A phenylalanine on a short helix stands out at this site on dihydroneopterin aldolase from Rhodospirillales, near a loop of acidic and nonpolar residues.

Target: MRISEATLVLRGFEVQASIGIHDFEKAAPQRLLIDIELTLNSAARPEADHIDHVVDYDFLRTETAKLLTARHYELQETLCHDIAEFCLARSEVRHVSVYSRKPDVYPDCESVGFRLMASK

Starting minibinder: MSELERVIARLERAKEKRAGRAKIFDAYANSEDADDPEELALAAALYQMFVDYIESLEREIRELRRQ

The predicted pose of the binder on its target:
């Protein structure tokens, strides 16, 4: 068997985020859902069943929370860019997909969001 | 799932979202930054959209139950 691609997936990470361009969005946090998918360049190694040889997915949650705590984001695009940037800084990450969405903006839509994909 | 069950599920989801919108509106309306009447009106209008949508779903449920 030859593995062509291996992807680490965080899906539906729900946070309370200070995000948006409007003054009322700056006054209180709102729900935000975040998906992150990382394509890894070393997925076929025999030592993959060992924590020392995989990306620790906990950093996705902790680094994202740090970004959101450090500032108010006006645009989901900027947040997605910053998330993609810290993911691609890791040597084992070849490609990242980030999808951020606000589920509570409109009653007749599931969400309003932004997705980007980036590579080294 | 029946049509009635689908509309009831949609109503429950809309009520949860309205609760979130109410928190945003209350926080802004009570903040010292609530000095822009256009922003306050927009926040109120967005909240009113949820009220109106929920009322429309409640009417739909009543009609389905008459069948």
């Amino acid at each position: 068997m030859r593995i062509s691609e291996a992807t680490l997936v965080l899906r539906g990470f729900e946070v309370q985020a200070s995000i948006g361009i409007h003054d009322f969005e700056k006054a209180a946090p709102q729900r935000l859902l975040i998906d992150i998918e990382l394509t890894l360049n070393s997925a076929a190694r025999p030592e993959a069943d060992h924590i020392d040889h995989v990306v620790d997915y906990d950093f996705l949650r902790t680094e994202t929370a740090k970004l959101l705590t450090a500032r108010h984001y006006e645009l989901q695009e900027t947040l997605c860019h910053d998330i993609a940037e810290f993911c691609l800084a890791r040597s084992e990450v070849r490609h990242v997909s980030v999808y951020s969405r606000k589920p509570d903006v409109y009653p007749d839509c599931e969400s309003v969001g932004f997705r980007l994909m980036a590579s080294k | 799932m029946s049509e009635l069950e689908r509309v009831i599920a949609r109503l429950e989801r809309a009520k949860e979202k309205r609760a979130g919108r109410a928190k945003i509106f209350d926080a802004y309306a009570n903040s010292e930054d609530a000095d822009d009447p256009e922003e306050l009106a927009l926040a109120a209008a967005l909240y009113q959209m949820f009220v109106d949508y929920i009322e429309s779903l409640e009417r739909e449920i009543r009609e389905l139950r008459r069948q």

All structures and binding outcomes here are computed predictions, not measurements.

That phenylalanine, target F24, initially meets binder I24 and Y28 on helix 1 and E39, L42, A43 and L46 on helix 2. Binder K17, L46, M49, F50 and Y53 contact the target's P103–E110 loop. Replacements are always in the binder.

## Mutant 1

Problem: Is binding impaired by K17R/Y28H/E39R?

Solution: Yes, predicted binding is severely impaired. Originally, binder K17 hydrogen-bonds to the target's loop backbone, Y28 covers target F24, and E39 hydrogen-bonds to target H22. The mutant has no reliable placement, so its contacts are unknown.

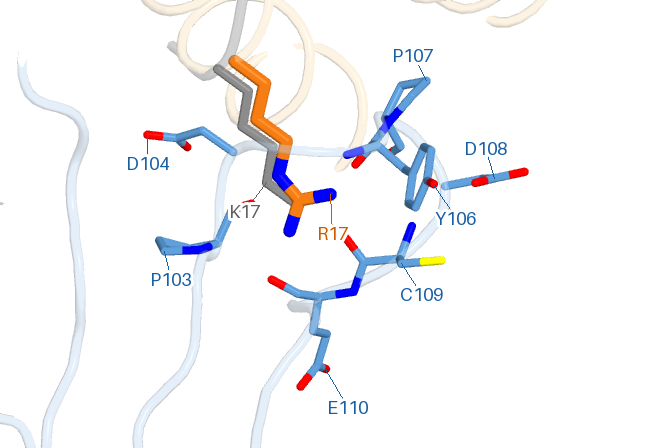
K17R overlaid on the earlier pose, old side chain gray and new orange, with target P103, D104 and C109 in blue. These views use one predicted model apiece and draw its polar contacts as dashes; the text follows the consensus of the predictions, so the two can differ.

## Mutant 2

Problem: Would K17M/Y53W be a step backward for this binder?

Solution: Yes, modelled binding worsens greatly, leaving no dependable pose. Methionine cannot make lysine's hydrogen bonds to the backbone of target P103 and C109, and tryptophan may fit poorly against target P107 and D108.

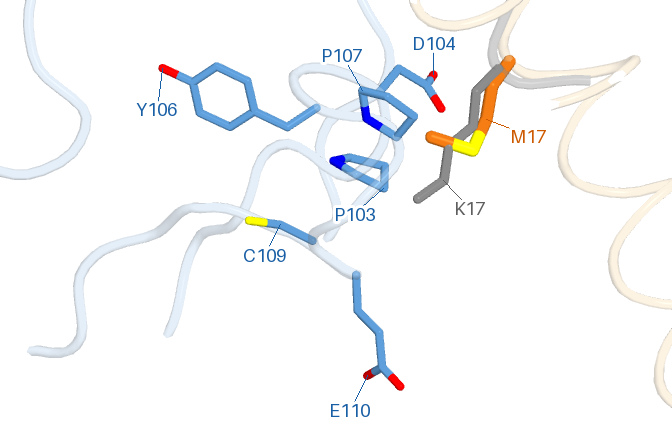
K17M beside target P103, D104 and C109.

## Mutant 3

Problem: Would E16R/M49Q hurt how this binder sticks to the target?

Solution: No, it's predicted to help, actually, and this becomes the running best. Binder Q49 rests on target P107 as methionine did, while position 16 makes no lasting contact either way. The contacts don't explain the gain.

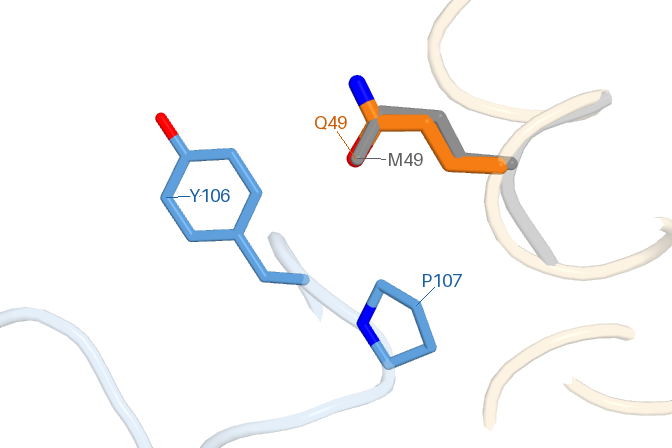
M49Q beside target Y106 and P107.

## Mutant 4

Problem: Is binding impaired by Y28V/L46M?

Solution: Yes, computed binding is badly impaired. Tyrosine spans target D23, F24 and A27, whereas valine reaches only F24. Binder position 46 keeps its contact with target F24, so the lost ring is a plausible, unproven cause.

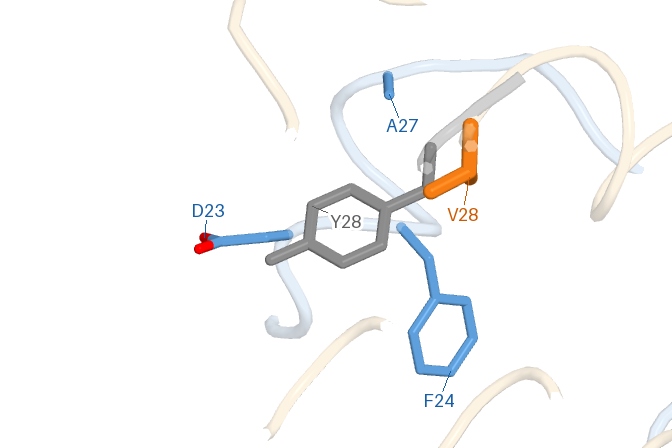
Y28V beside target D23, F24 and A27.

## Mutant 5

Problem: Would Y28H/E39K be a step backward?

Solution: Yes, predicted binding worsens. Lysine forms a salt bridge with target D23 but gives up glutamate's hydrogen bonds to target H22 and the D23 backbone. The smaller histidine also misses target A27. These losses may outweigh the charge pairing.

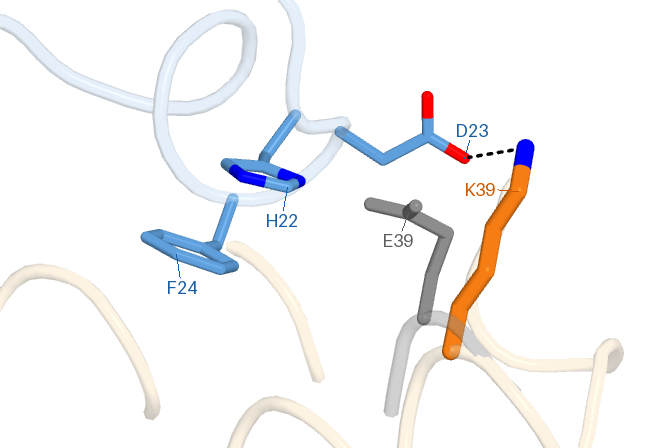
E39K beside target H22, D23 and F24.

## Mutant 6

Problem: Would E39V/Y53H hurt how this binder sticks?

Solution: Yes, it's predicted to hurt. Valine only grazes target D23 and F24, and binder A43 loses target F24. Histidine retains tyrosine's contacts with target P107 and D108, pointing tentatively to glutamate's missing hydrogen bonds.

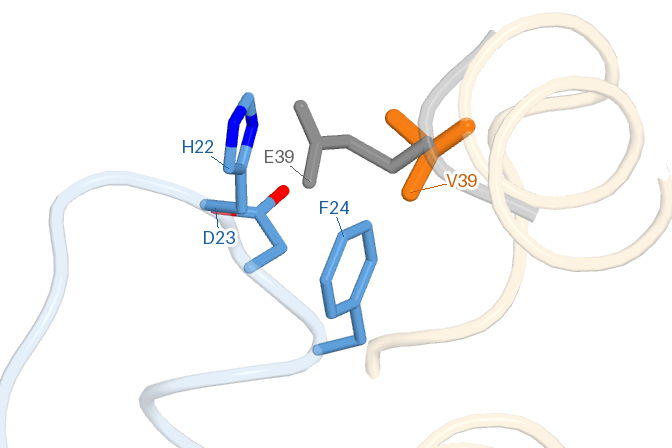
E39V beside target H22, D23 and F24.

## Mutant 7

Problem: Is binding impaired by A14T/Q49E?

Solution: Yes, it's expected to suffer greatly, and no trustworthy pose emerges. Binder A14 has no stable contact beforehand, and Q49 touches target P107. A negative charge near the acidic loop may be unwelcome.

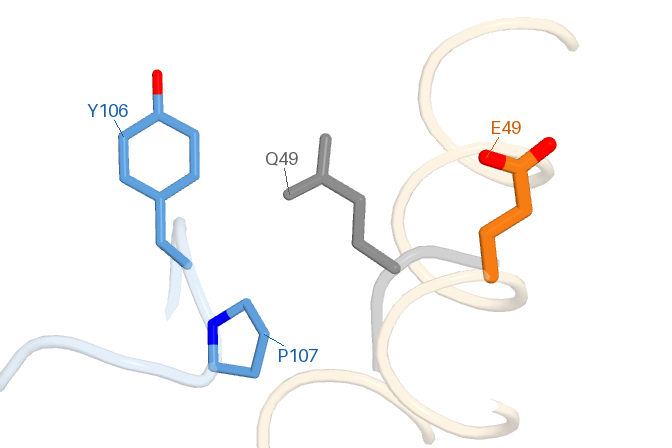
Q49E overlaid on the earlier pose, beside target Y106 and P107.

## Mutant 8

Problem: Would Y28H/F50W be a step backward?

Solution: Yes, modelled binding worsens. Tryptophan adds hydrogen bonds to the backbone of target D104 and V105, but binder H28 misses target A27 and binder K17 loses its bond to target C109. New hydrogen bonds need not bring a net gain.

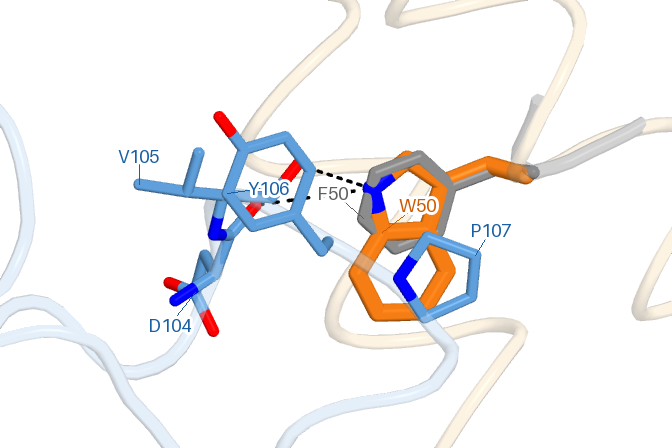
F50W beside target D104 through P107.

## Mutant 9

Problem: Would K17Y/Y53Q hurt the binder's hold?

Solution: Yes, it's predicted to hurt badly, with placement uncertain. Tyrosine probably cannot reproduce lysine's several bonds to the target backbone, and glutamine removes the ring lying against target P107.

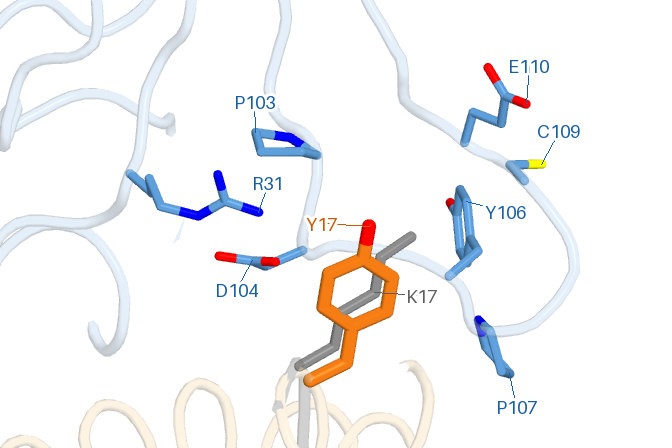
K17Y beside target P103, D104 and C109.

## Mutant 10

Problem: Is binding impaired by L42V/F50V?

Solution: Yes, computed binding falls sharply, with no convincing pose. The original leucine touches target H22 and F24, and the phenylalanine target V105 through P107. Valines are shorter and less suited to helices, and either property could matter.

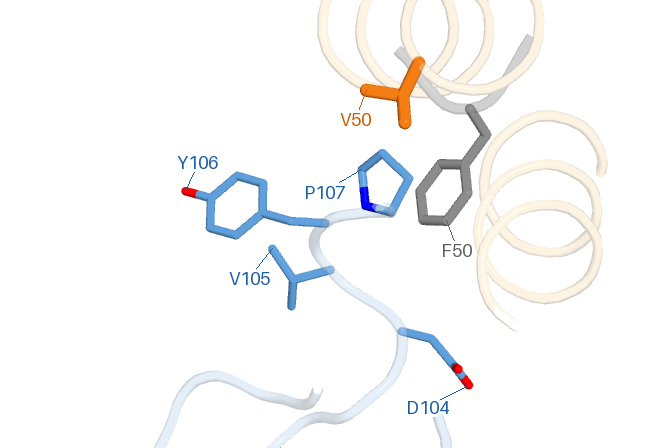
F50V overlaid on the earlier pose, beside target D104 through P107.

## Mutant 11

Problem: Would R21H/E39Q/Q49F be a step backward?

Solution: Yes, a large one is predicted, and the new contacts are unclear. Beforehand, binder R21 only brushes the target and Q49 meets target P107. Glutamine resembles E39 in shape but, being uncharged, may bond less well to target H22.

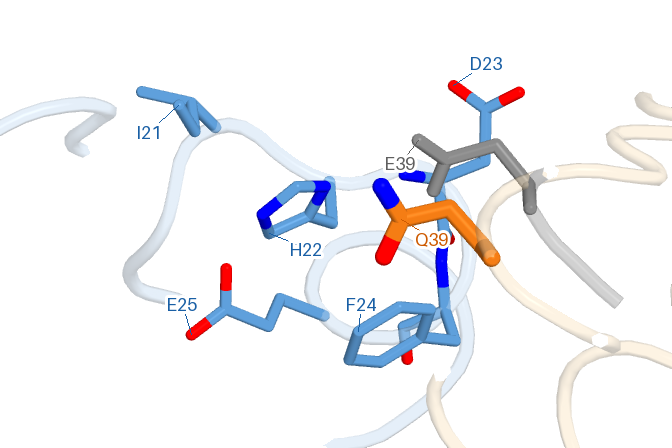
E39Q overlaid on the earlier pose, beside target H22, D23 and F24.

## Mutant 12

Problem: Would R21Y/F50M hurt how this binder sticks?

Solution: Yes, it's expected to hurt greatly, leaving no reliable pose. Methionine removes a ring lying against target Y106 and P107, while tyrosine removes a positive charge near target D104. Either could contribute.

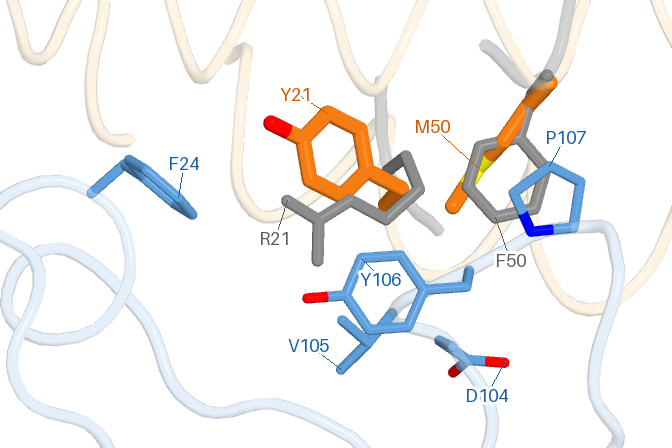
F50M and R21Y beside target F24 and D104 through P107.

## Mutant 13

Problem: Is binding impaired by K17E/L46F/Q49L?

Solution: Yes, predicted binding is impaired. Glutamate loses lysine's backbone bonds and puts a like charge beside target D104. That may outweigh phenylalanine's added reach to target V105 and Y106. Leucine simply keeps the contact with target P107.

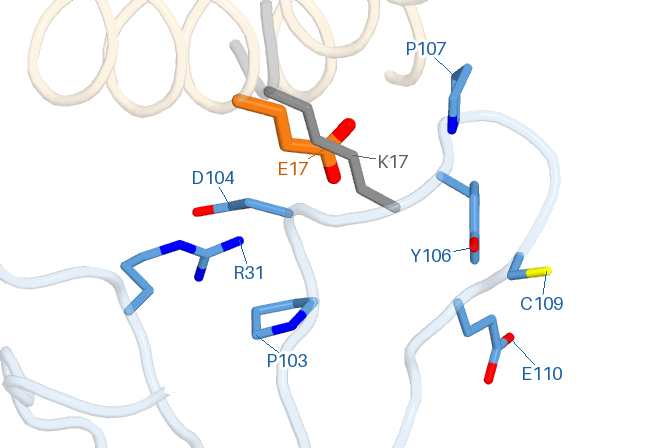
K17E beside target P103, D104 and C109.

## Mutant 14

Problem: Would L42S/F50N be a step backward?

Solution: Yes, modelled binding worsens. Serine loses target H22 and scarcely reaches F24, while asparagine keeps target P107 but loses V105 and Y106. These small polar side chains probably cover too little surface.

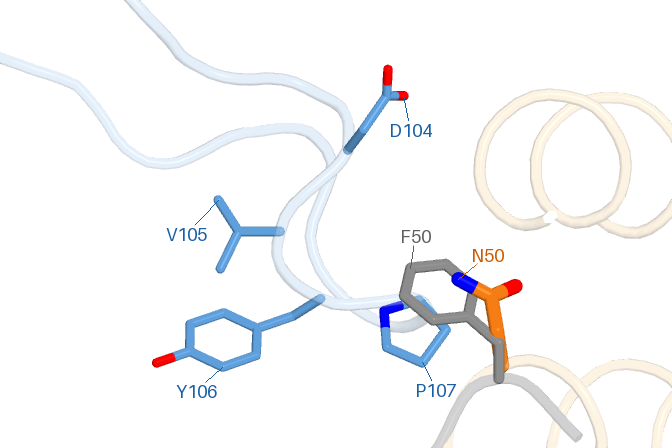
F50N beside target D104 through P107.

## Mutant 15

Problem: Would G20F/L42E/F50H hurt the binder's hold?

Solution: No, it's predicted to help, and all three replacements join the running best. Phenylalanine reaches target Q30 and D104, where glycine had no lasting contact. Glutamate keeps target F24, histidine keeps target Y106 and P107, and binder K17 gains a bond to the backbone of target Y106. The added contacts may explain the gain, though no replacement is tested alone.

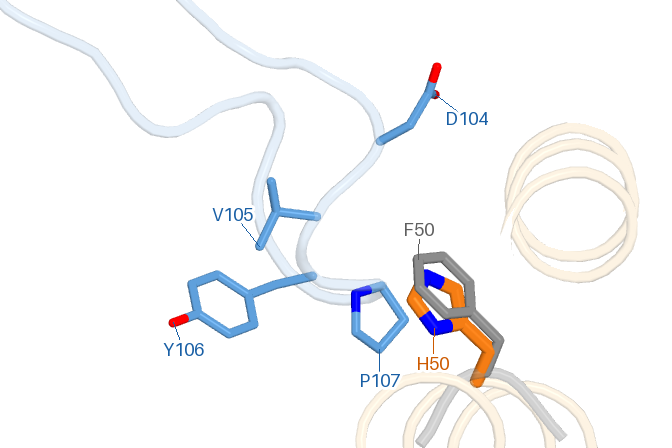
F50H beside target D104 through P107.

## Mutant 16

Problem: Is binding impaired by Y28N/E39N/A43W?

Solution: Yes, computed binding is severely impaired, with no credible placement. All three original residues touch target F24. Tryptophan may crowd it, while the asparagines may be too short to preserve tyrosine's packing and glutamate's hydrogen bonds.

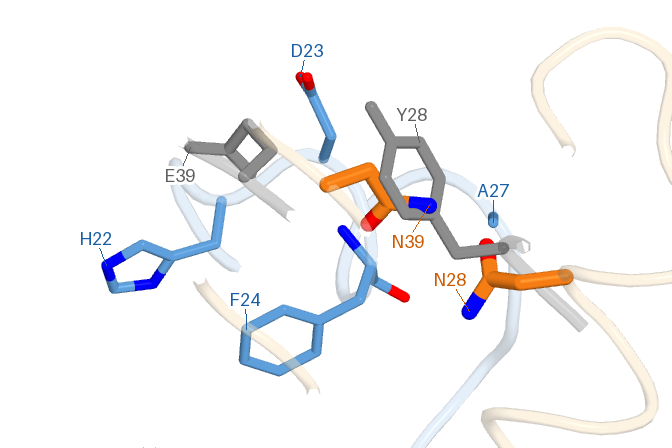
E39N and Y28N beside target H22, D23, F24 and A27.

## Mutant 17

Problem: Would I24M/A45G be a step backward?

Solution: No, it's a predicted step forward and becomes the running best. Isoleucine touches only target F24, whereas the longer, flexible methionine also reaches target E25 and A28. Binder position 45 makes no consistent contact either way, so the wider packing is a plausible explanation, though not an isolated one.

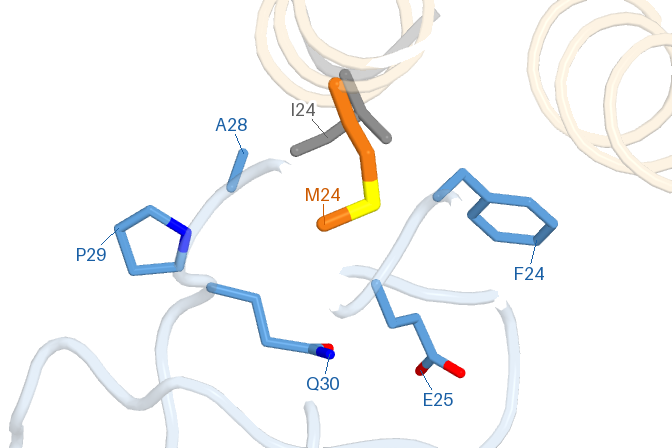
I24M beside target F24, E25 and A28.

## What the target favors

The overall best design carries E16R/G20F/I24M/L42E/A45G/M49Q/F50H and is predicted to bind far better than the start, with a confidently modelled interface.

Final sequence: MSELERVIARLERAKRKRAFRAKMFDAYANSEDADDPEELAEAAGLYQQHVDYIESLEREIRELRRQ

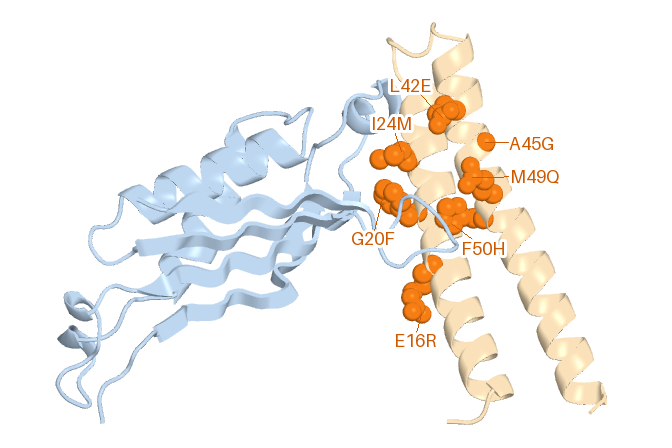
The final complex, target pale blue and binder pale orange, with side chains that differ from the start as orange spheres.

Around target F24, the predictions favor broad packing from binder Y28, M24 and L46, with a small A43. They also favor binder E39, which hydrogen-bonds to target H22 and the D23 backbone despite the neighboring negative charge.

Along the target loop, they favor binder K17 for bonding to the backbone, and rings at binder positions 50 and 53 against target P107. Binder F20 extends the interface to target Q30 and D104, while binder positions 42 and 49 accept long polar side chains.

Because replacements come in groups, individual warnings are inferences. Still, the predictions argue against replacing binder K17 or E39, shrinking Y28, or giving position 50 a non-aromatic side chain, and against trading established contacts for a new salt bridge or hydrogen bond.